A nanobody against a phytoplasma DUF2963 protein

The starting design is a nanobody that lies across the strands and loops of a DUF2963 domain-containing protein from Paulownia witches'-broom phytoplasma. All structures and binding effects described here are predicted by computation, not measured in a laboratory.

Target sequence: MYSYDGKTIYSITEYDSKTRNLIKKTLYYSNGKISYITEYNPQTGNEIKYIAYKKDGKTIDSIIEYDPQIENRTKYTLYNSDGTIKMVQTF

Starting nanobody: QVQLQESGGGLVQPGGSLRLSCAASGRTFNIRRASWFRQAPGKEREFVAVAFVRGNLTFYADSVQGRFTVSRDDAKNTVYLQMNSLKPEDTAVYYCAIEQRISLREVAFYWGQGTQVTVSA

Modelled complex:
Amino acid sequence: MYSYDGKTIYSITEYDSKTRNLIKKTLYYSNGKISYITEYNPQTGNEIKYIAYKKDGKTIDSIIEYDPQIENRTKYTLYNSDGTIKMVQTF
Amino acid sequence: QVQLQESGGGLVQPGGSLRLSCAASGRTFNIRRASWFRQAPGKEREFVAVAFVRGNLTFYADSVQGRFTVSRDDAKNTVYLQMNSLKPEDTAVYYCAIEQRISLREVAFYWGQGTQVTVSA
């Protein structure tokens, strides 16, 4: 589903075919560049992954991963502009 | 639904500081993130900062890292952007955004109206 006014962000949502619950939301700038992606556990609704993109909308800036049951952070990965890992932290 | 109103913008000299506020009203349950974006004339809206409600995480665009701080006052349903060491390149309309989990099938994204920040000599 898209909504836009030529100056704003729009999103695409994806659903689990069995539960019909949300599994992924991708947020885009109006020019089609990705801002971030959130992935969800369709059983609980908890966020399991958050992927932020750099300004180019192609290079990943960082990824946060969560335990799908208790929604506590389990891993954070930060990336350099060339796509190599800059830092990884586990929890 | 949620309504957002930004304030605190204005004209400031390079090196100066401003504090933006974004007051949320309406049905403000299950807020996941509060964020700031900005849009300069002739440019696309770009990410500035985000505060995650759970875990007290904050992230910043590279261009503002170390100069801007996002924070929240949950009692007032307000998110702030403290902008220090301002540069002419920071000139833009600044927008607050809130991401809310409505149900297992819906996440809503809300925008404020924007507040102008102008950094010039």

Residues are numbered sequentially along each chain, without an antibody numbering scheme. In CDR1, Arg32 and Arg33 form salt bridges with the target's Glu47. In CDR2, Phe52 rests on the target's Tyr50 and Ile64, while CDR3 reaches the target's loop from Thr19 to Leu22 and nearby strands. The framework also takes part, with Phe37 against the target's Ile9 and Tyr29. Each design below makes one substitution in the best design so far and is compared with it.

Design 1. Changing glycine 55 to proline in CDR2 is predicted to improve binding. Glycine makes no steady contact, whereas proline packs against the target's Tyr66, Thr74 and Phe91, and the backbone of binder residue 54 gains a hydrogen bond to Tyr66. The ring probably both covers this largely aromatic patch and stiffens the loop. Pro55 is carried forward.

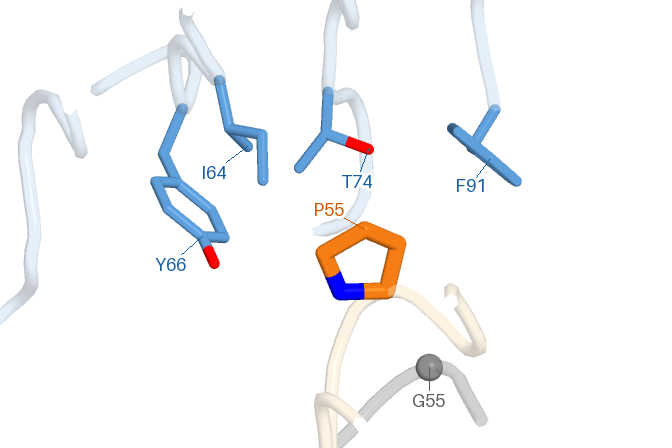
Glycine 55 to proline, with the old residue in gray, the new in orange and the target's Ile64, Tyr66, Thr74 and Phe91 in blue. Here and below, any dashes link polar atoms that lie close in one sampled model; only those that persist from model to model count as bonds in the text.

Design 2. For phenylalanine 52 to alanine, also in CDR2, the predicted effect is strongly negative. The phenyl ring lies on the target's Tyr50 and Ile64, but alanine has no lasting contact. Its methyl group is presumably too small to cover that hydrophobic surface.

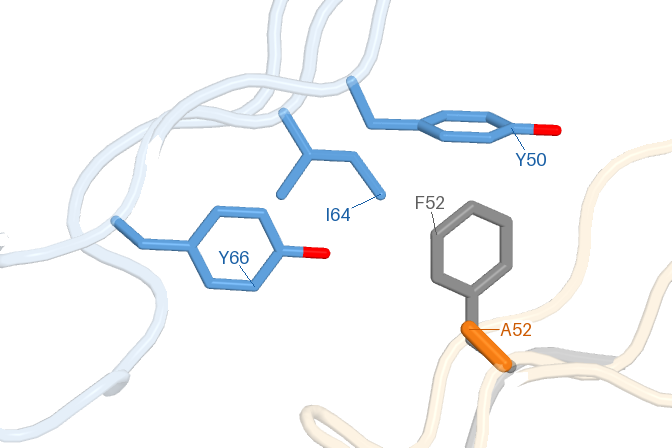
Phenylalanine 52 to alanine, beside the target's Tyr50, Ile64 and Tyr66.

Design 3. Substituting arginine 54 to lysine in CDR2 leaves predicted binding about the same. Lysine gives up a hydrogen bond to the target's Asn72 but keeps the backbone bond to Tyr66, which suggests that the Asn72 contact is dispensable. Arg54 stays.

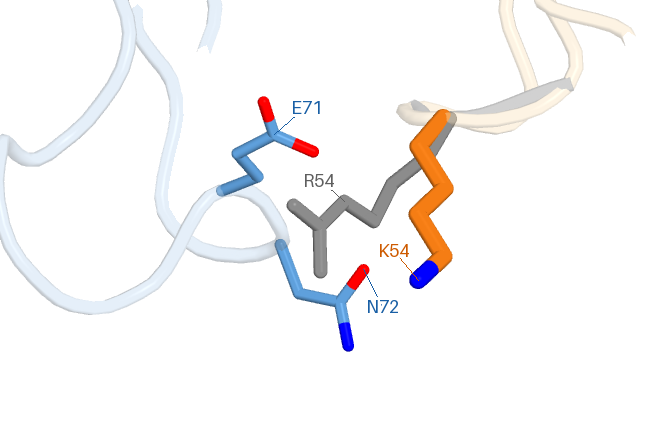
Arginine 54 to lysine, near the target's Glu71 and Asn72.

Design 4. Taking phenylalanine 52 to tryptophan is predicted to impair binding. Tryptophan still covers the target's Tyr50 and Ile64, but the framework loses contacts with the target's Tyr29 and Ser30. The larger ring may shift the nanobody, so phenylalanine looks a better fit than either replacement.

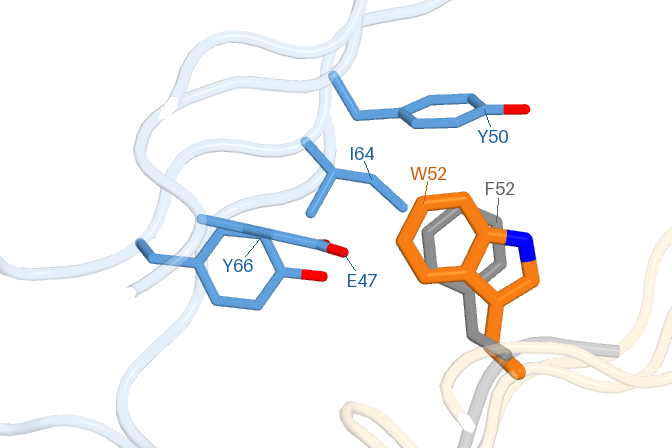
Phenylalanine 52 to tryptophan, with the target's Glu47, Tyr50, Ile64 and Tyr66.

Design 5. With proline 55 to valine, the predicted effect is negative. Valine touches the target's Thr74 but leaves Tyr66 and Phe91, and binder Arg54 loses its backbone bond to Tyr66. A hydrophobic side chain of similar size apparently cannot stand in for proline's ring.

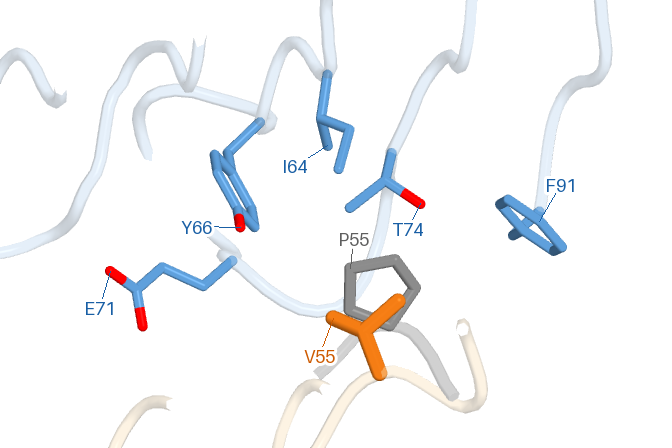
Proline 55 to valine, among the target's Ile64, Tyr66, Glu71, Thr74 and Phe91.

Design 6. In CDR3, phenylalanine 109 to glutamate is predicted to impair binding severely. Phenylalanine only grazes the target, while glutamate forms a salt bridge with its Lys25 and a hydrogen bond to its Tyr36. Elsewhere, however, binder Arg32 loses its salt bridge to Glu47 and CDR2 loses contacts with Tyr66 and Ile64. Those losses may outweigh the local gains.

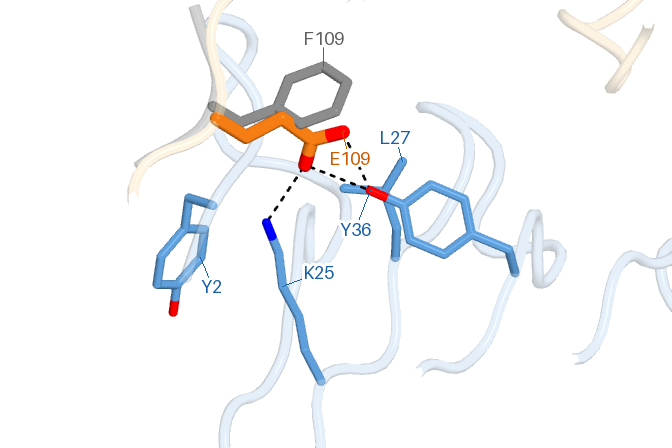
Phenylalanine 109 to glutamate, with the target's Tyr2, Lys25, Leu27 and Tyr36.

Design 7. The substitution of proline 55 to phenylalanine has a negative predicted effect. The new ring keeps the target's Tyr66 but trades Thr74 and Phe91 for Asn72 and Arg73. As with valine, binder Arg54 loses its backbone bond, hinting that proline holds the loop in a useful shape.

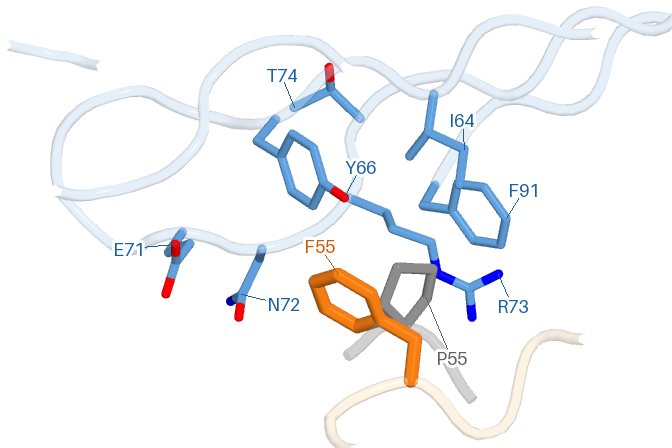
Proline 55 to phenylalanine, with the target's Ile64, Tyr66, Glu71 to Thr74, and Phe91.

Design 8. Changing leucine 104 to arginine in CDR3 makes little difference to predicted binding. Both pack on the target's Asn21 and Thr44 and pair backbone to backbone with Leu22. Arginine also hydrogen-bonds to the backbone of the target's Gln43 and Thr44, perhaps merely replacing water. Leu104 stays.

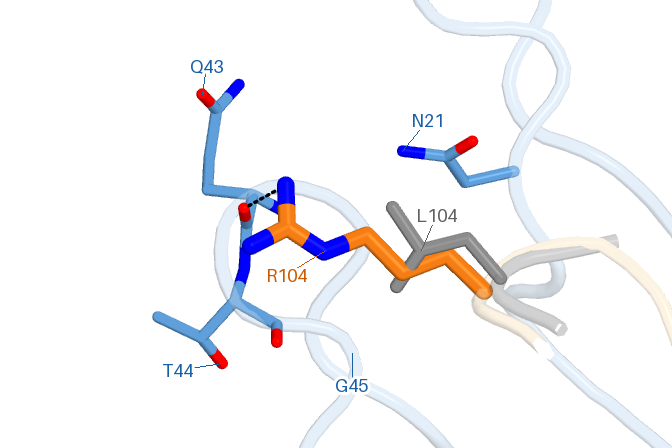
Leucine 104 to arginine, beside the target's Asn21, Gln43, Thr44 and Gly45.

Design 9. For arginine 32 to glutamate in CDR1, the predicted effect is heavily negative. A salt bridge with the target's Glu47 gives way to neighboring negative charges, and CDR2 loses some packing. Replacing attraction with repulsion is the likely cause.

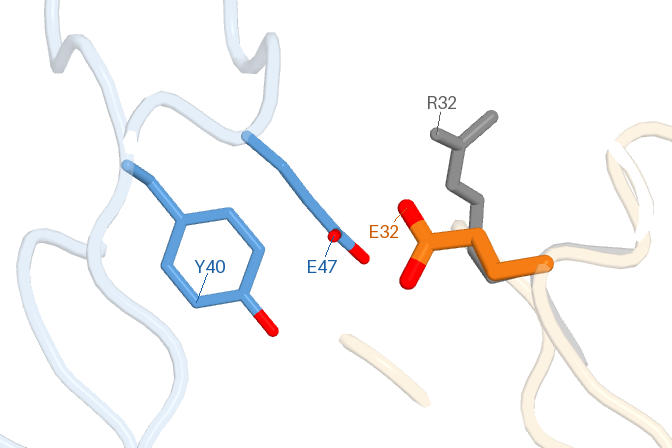
Arginine 32 to glutamate, near the target's Tyr40 and Glu47.

Design 10. With leucine 104 to phenylalanine, the predicted effect is neutral. The ring adds the target's Gly45 to the packing on Asn21 and Thr44, and the backbone bond with Leu22 persists. Extra bulk seems to offer little here, and leucine is retained.

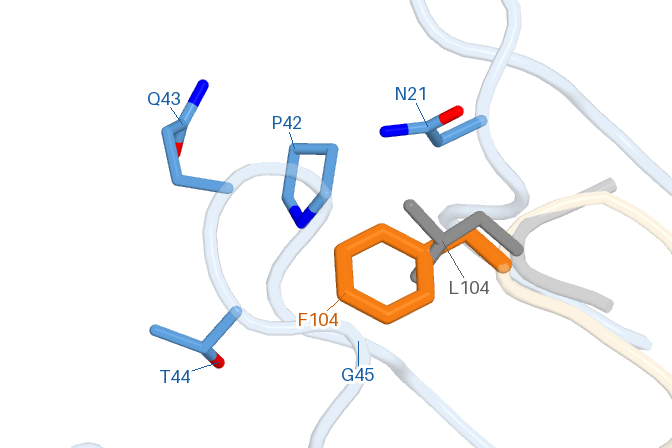
Leucine 104 to phenylalanine, with the target's Asn21 and Pro42 to Gly45.

Design 11. In CDR2, phenylalanine 59 to arginine is predicted to improve binding. In the best design so far, phenylalanine rests on the target's Ala52. Arginine preserves that contact and adds a salt bridge with the target's Asp61, a natural partner for a long, positive side chain. Arg59 is carried forward alongside Pro55.

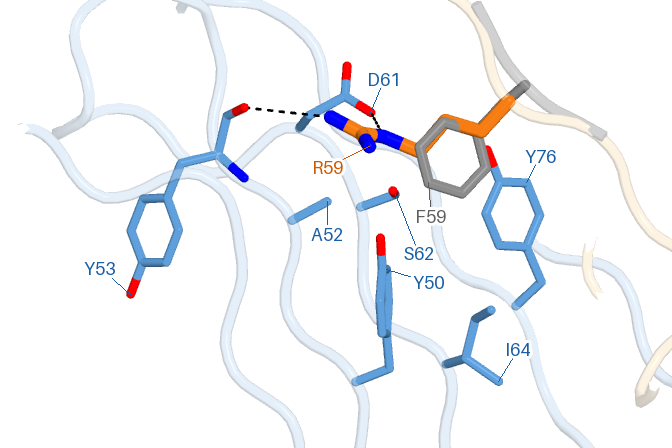
Phenylalanine 59 to arginine, with target residues including Tyr50, Ala52, Tyr53 and Asp61.

Design 12. Substituting alanine 108 to valine in CDR3 leaves predicted binding essentially unchanged. Either side chain only brushes the target's Lys25, so the added carbons probably have little to pack against. Ala108 stays.

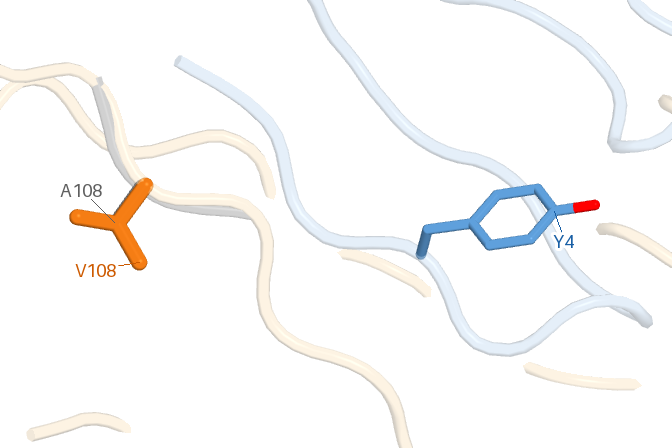
Alanine 108 to valine, near the target's Tyr4.

Design 13. The change of arginine 54 to glycine is predicted to impair binding. Arginine packs on the target's Glu71 and Asn72 and bonds through its backbone to Tyr66. Glycine maintains none of this, and binder Pro55 slips off Tyr66 and Thr74. Since lysine is tolerated, the position may need a long side chain or simply a less flexible backbone than glycine's.

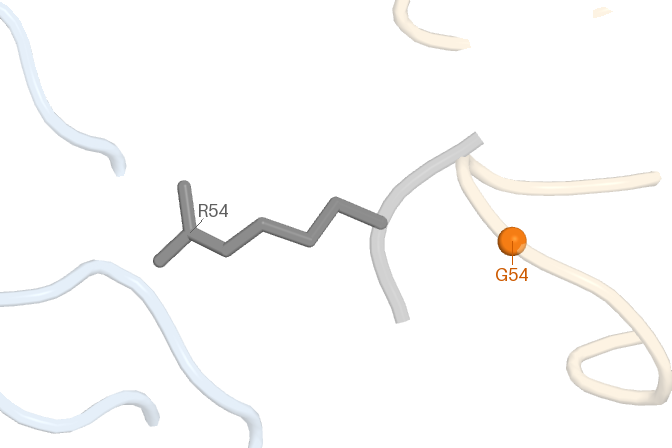
Arginine 54 to glycine, with the old binder laid onto the new pose and no target residue close enough to draw.

Design 14. For phenylalanine 109 to aspartate, the predicted effect is positive. Packing on the target's Leu27 is exchanged for a salt bridge with Lys25, which binder Glu99 now also engages. Glutamate at 109 makes the same bridge yet fares badly, so charge alone is no explanation. The shorter side chain may fit better, although the two are tested in designs that differ at position 59. Asp109 is carried forward.

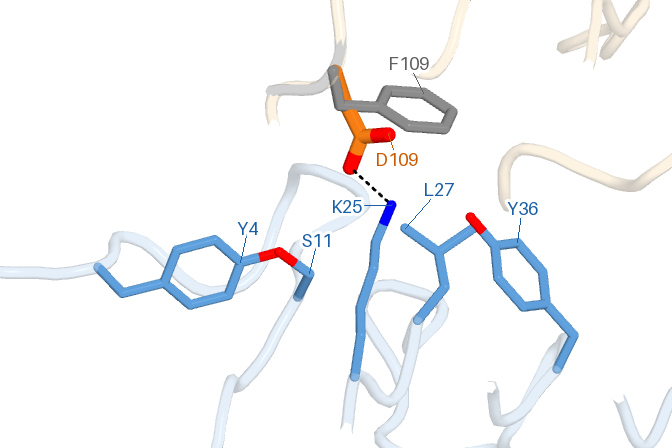
Phenylalanine 109 to aspartate, with the target's Tyr4, Ser11, Lys25, Leu27 and Tyr36.

Design 15. Returning arginine 59 to phenylalanine is predicted to impair binding greatly. The ring settles on the target's Tyr50 and Tyr76, giving up Ala52, the salt bridge with Asp61 and a hydrogen bond to the Tyr53 backbone. As in design 11, arginine's polar contacts appear to be worth more than aromatic packing.

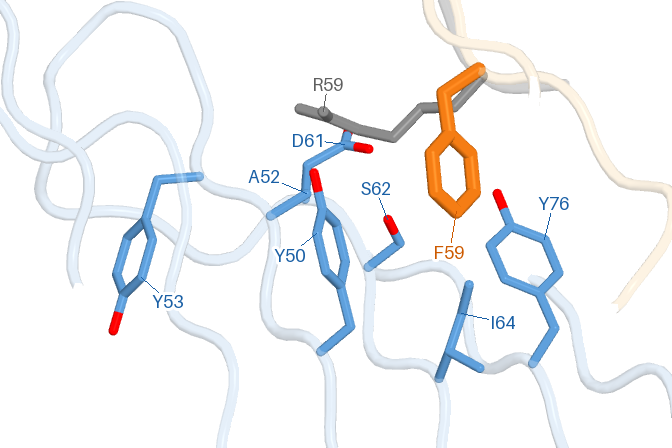
Arginine 59 to phenylalanine, with target residues including Tyr50, Tyr53, Asp61 and Tyr76.

Design 16. In CDR3, arginine 105 to tryptophan has no clear predicted effect. Arginine hydrogen-bonds to the target's Thr19 backbone and Asn21 and packs on Arg20, whereas tryptophan only skims this loop. The contacts do not explain why that costs so little. Arg105 stays.

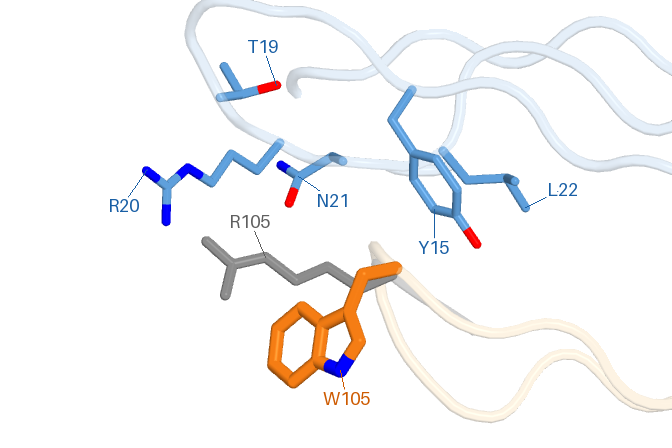
Arginine 105 to tryptophan, beside the target's Tyr15 and Thr19 to Leu22.

Design 17. Changing leucine 104 to isoleucine leaves predicted binding much as it is. Isoleucine extends the packing from the target's Asn21 to Thr44 and Gly45. Every variant here keeps the backbone bond with Leu22, which may matter more than the side chain. Leucine remains.

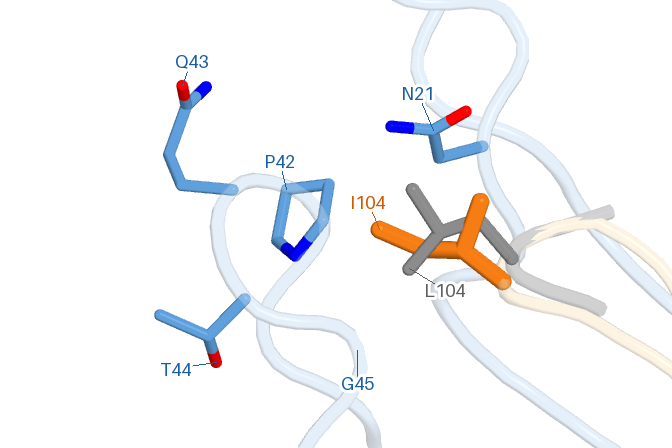
Leucine 104 to isoleucine, with the target's Asn21 and Pro42 to Gly45.

The best design overall is design 14, which combines Pro55, Arg59 and Asp109. It is predicted to bind far better than the starting nanobody, and its modelled interface is confident.

Final nanobody: QVQLQESGGGLVQPGGSLRLSCAASGRTFNIRRASWFRQAPGKEREFVAVAFVRPNLTRYADSVQGRFTVSRDDAKNTVYLQMNSLKPEDTAVYYCAIEQRISLREVADYWGQGTQVTVSA

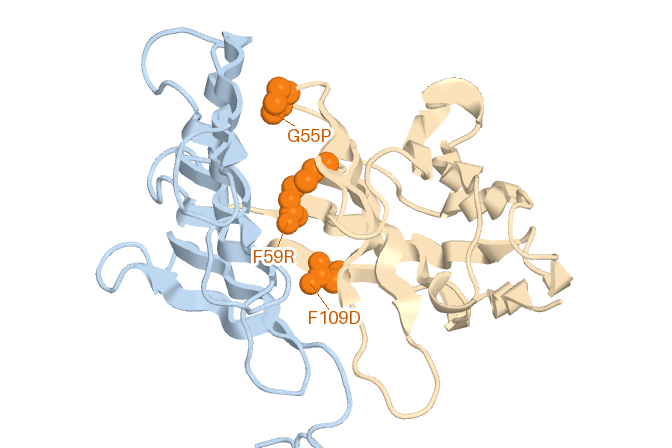
The final complex, with the target in pale blue, the binder in pale orange and the side chains that differ from the start as orange spheres.

For this target, the predictions favor a closely fitted CDR2 supported by complementary charges. Binder position 52 suits phenylalanine, against the target's Tyr50 and Ile64, and position 55 suits proline, against Tyr66, Thr74 and Phe91. Position 54 accepts arginine or lysine. The favored charge pairs are binder Arg32 with target Glu47, binder Arg59 with target Asp61, and binder Asp109 with target Lys25. Binder positions 104, 105 and 108 tolerate the substitutions tried without benefit, and the framework contacts remain untested.

The predictions argue against a much smaller or larger side chain at 52, glycine at 54 or 55, valine or phenylalanine at 55, phenylalanine at 59, and glutamate at 32 or 109. They tend to favor new contacts that leave the CDR2 packing and the Glu47 salt bridges intact.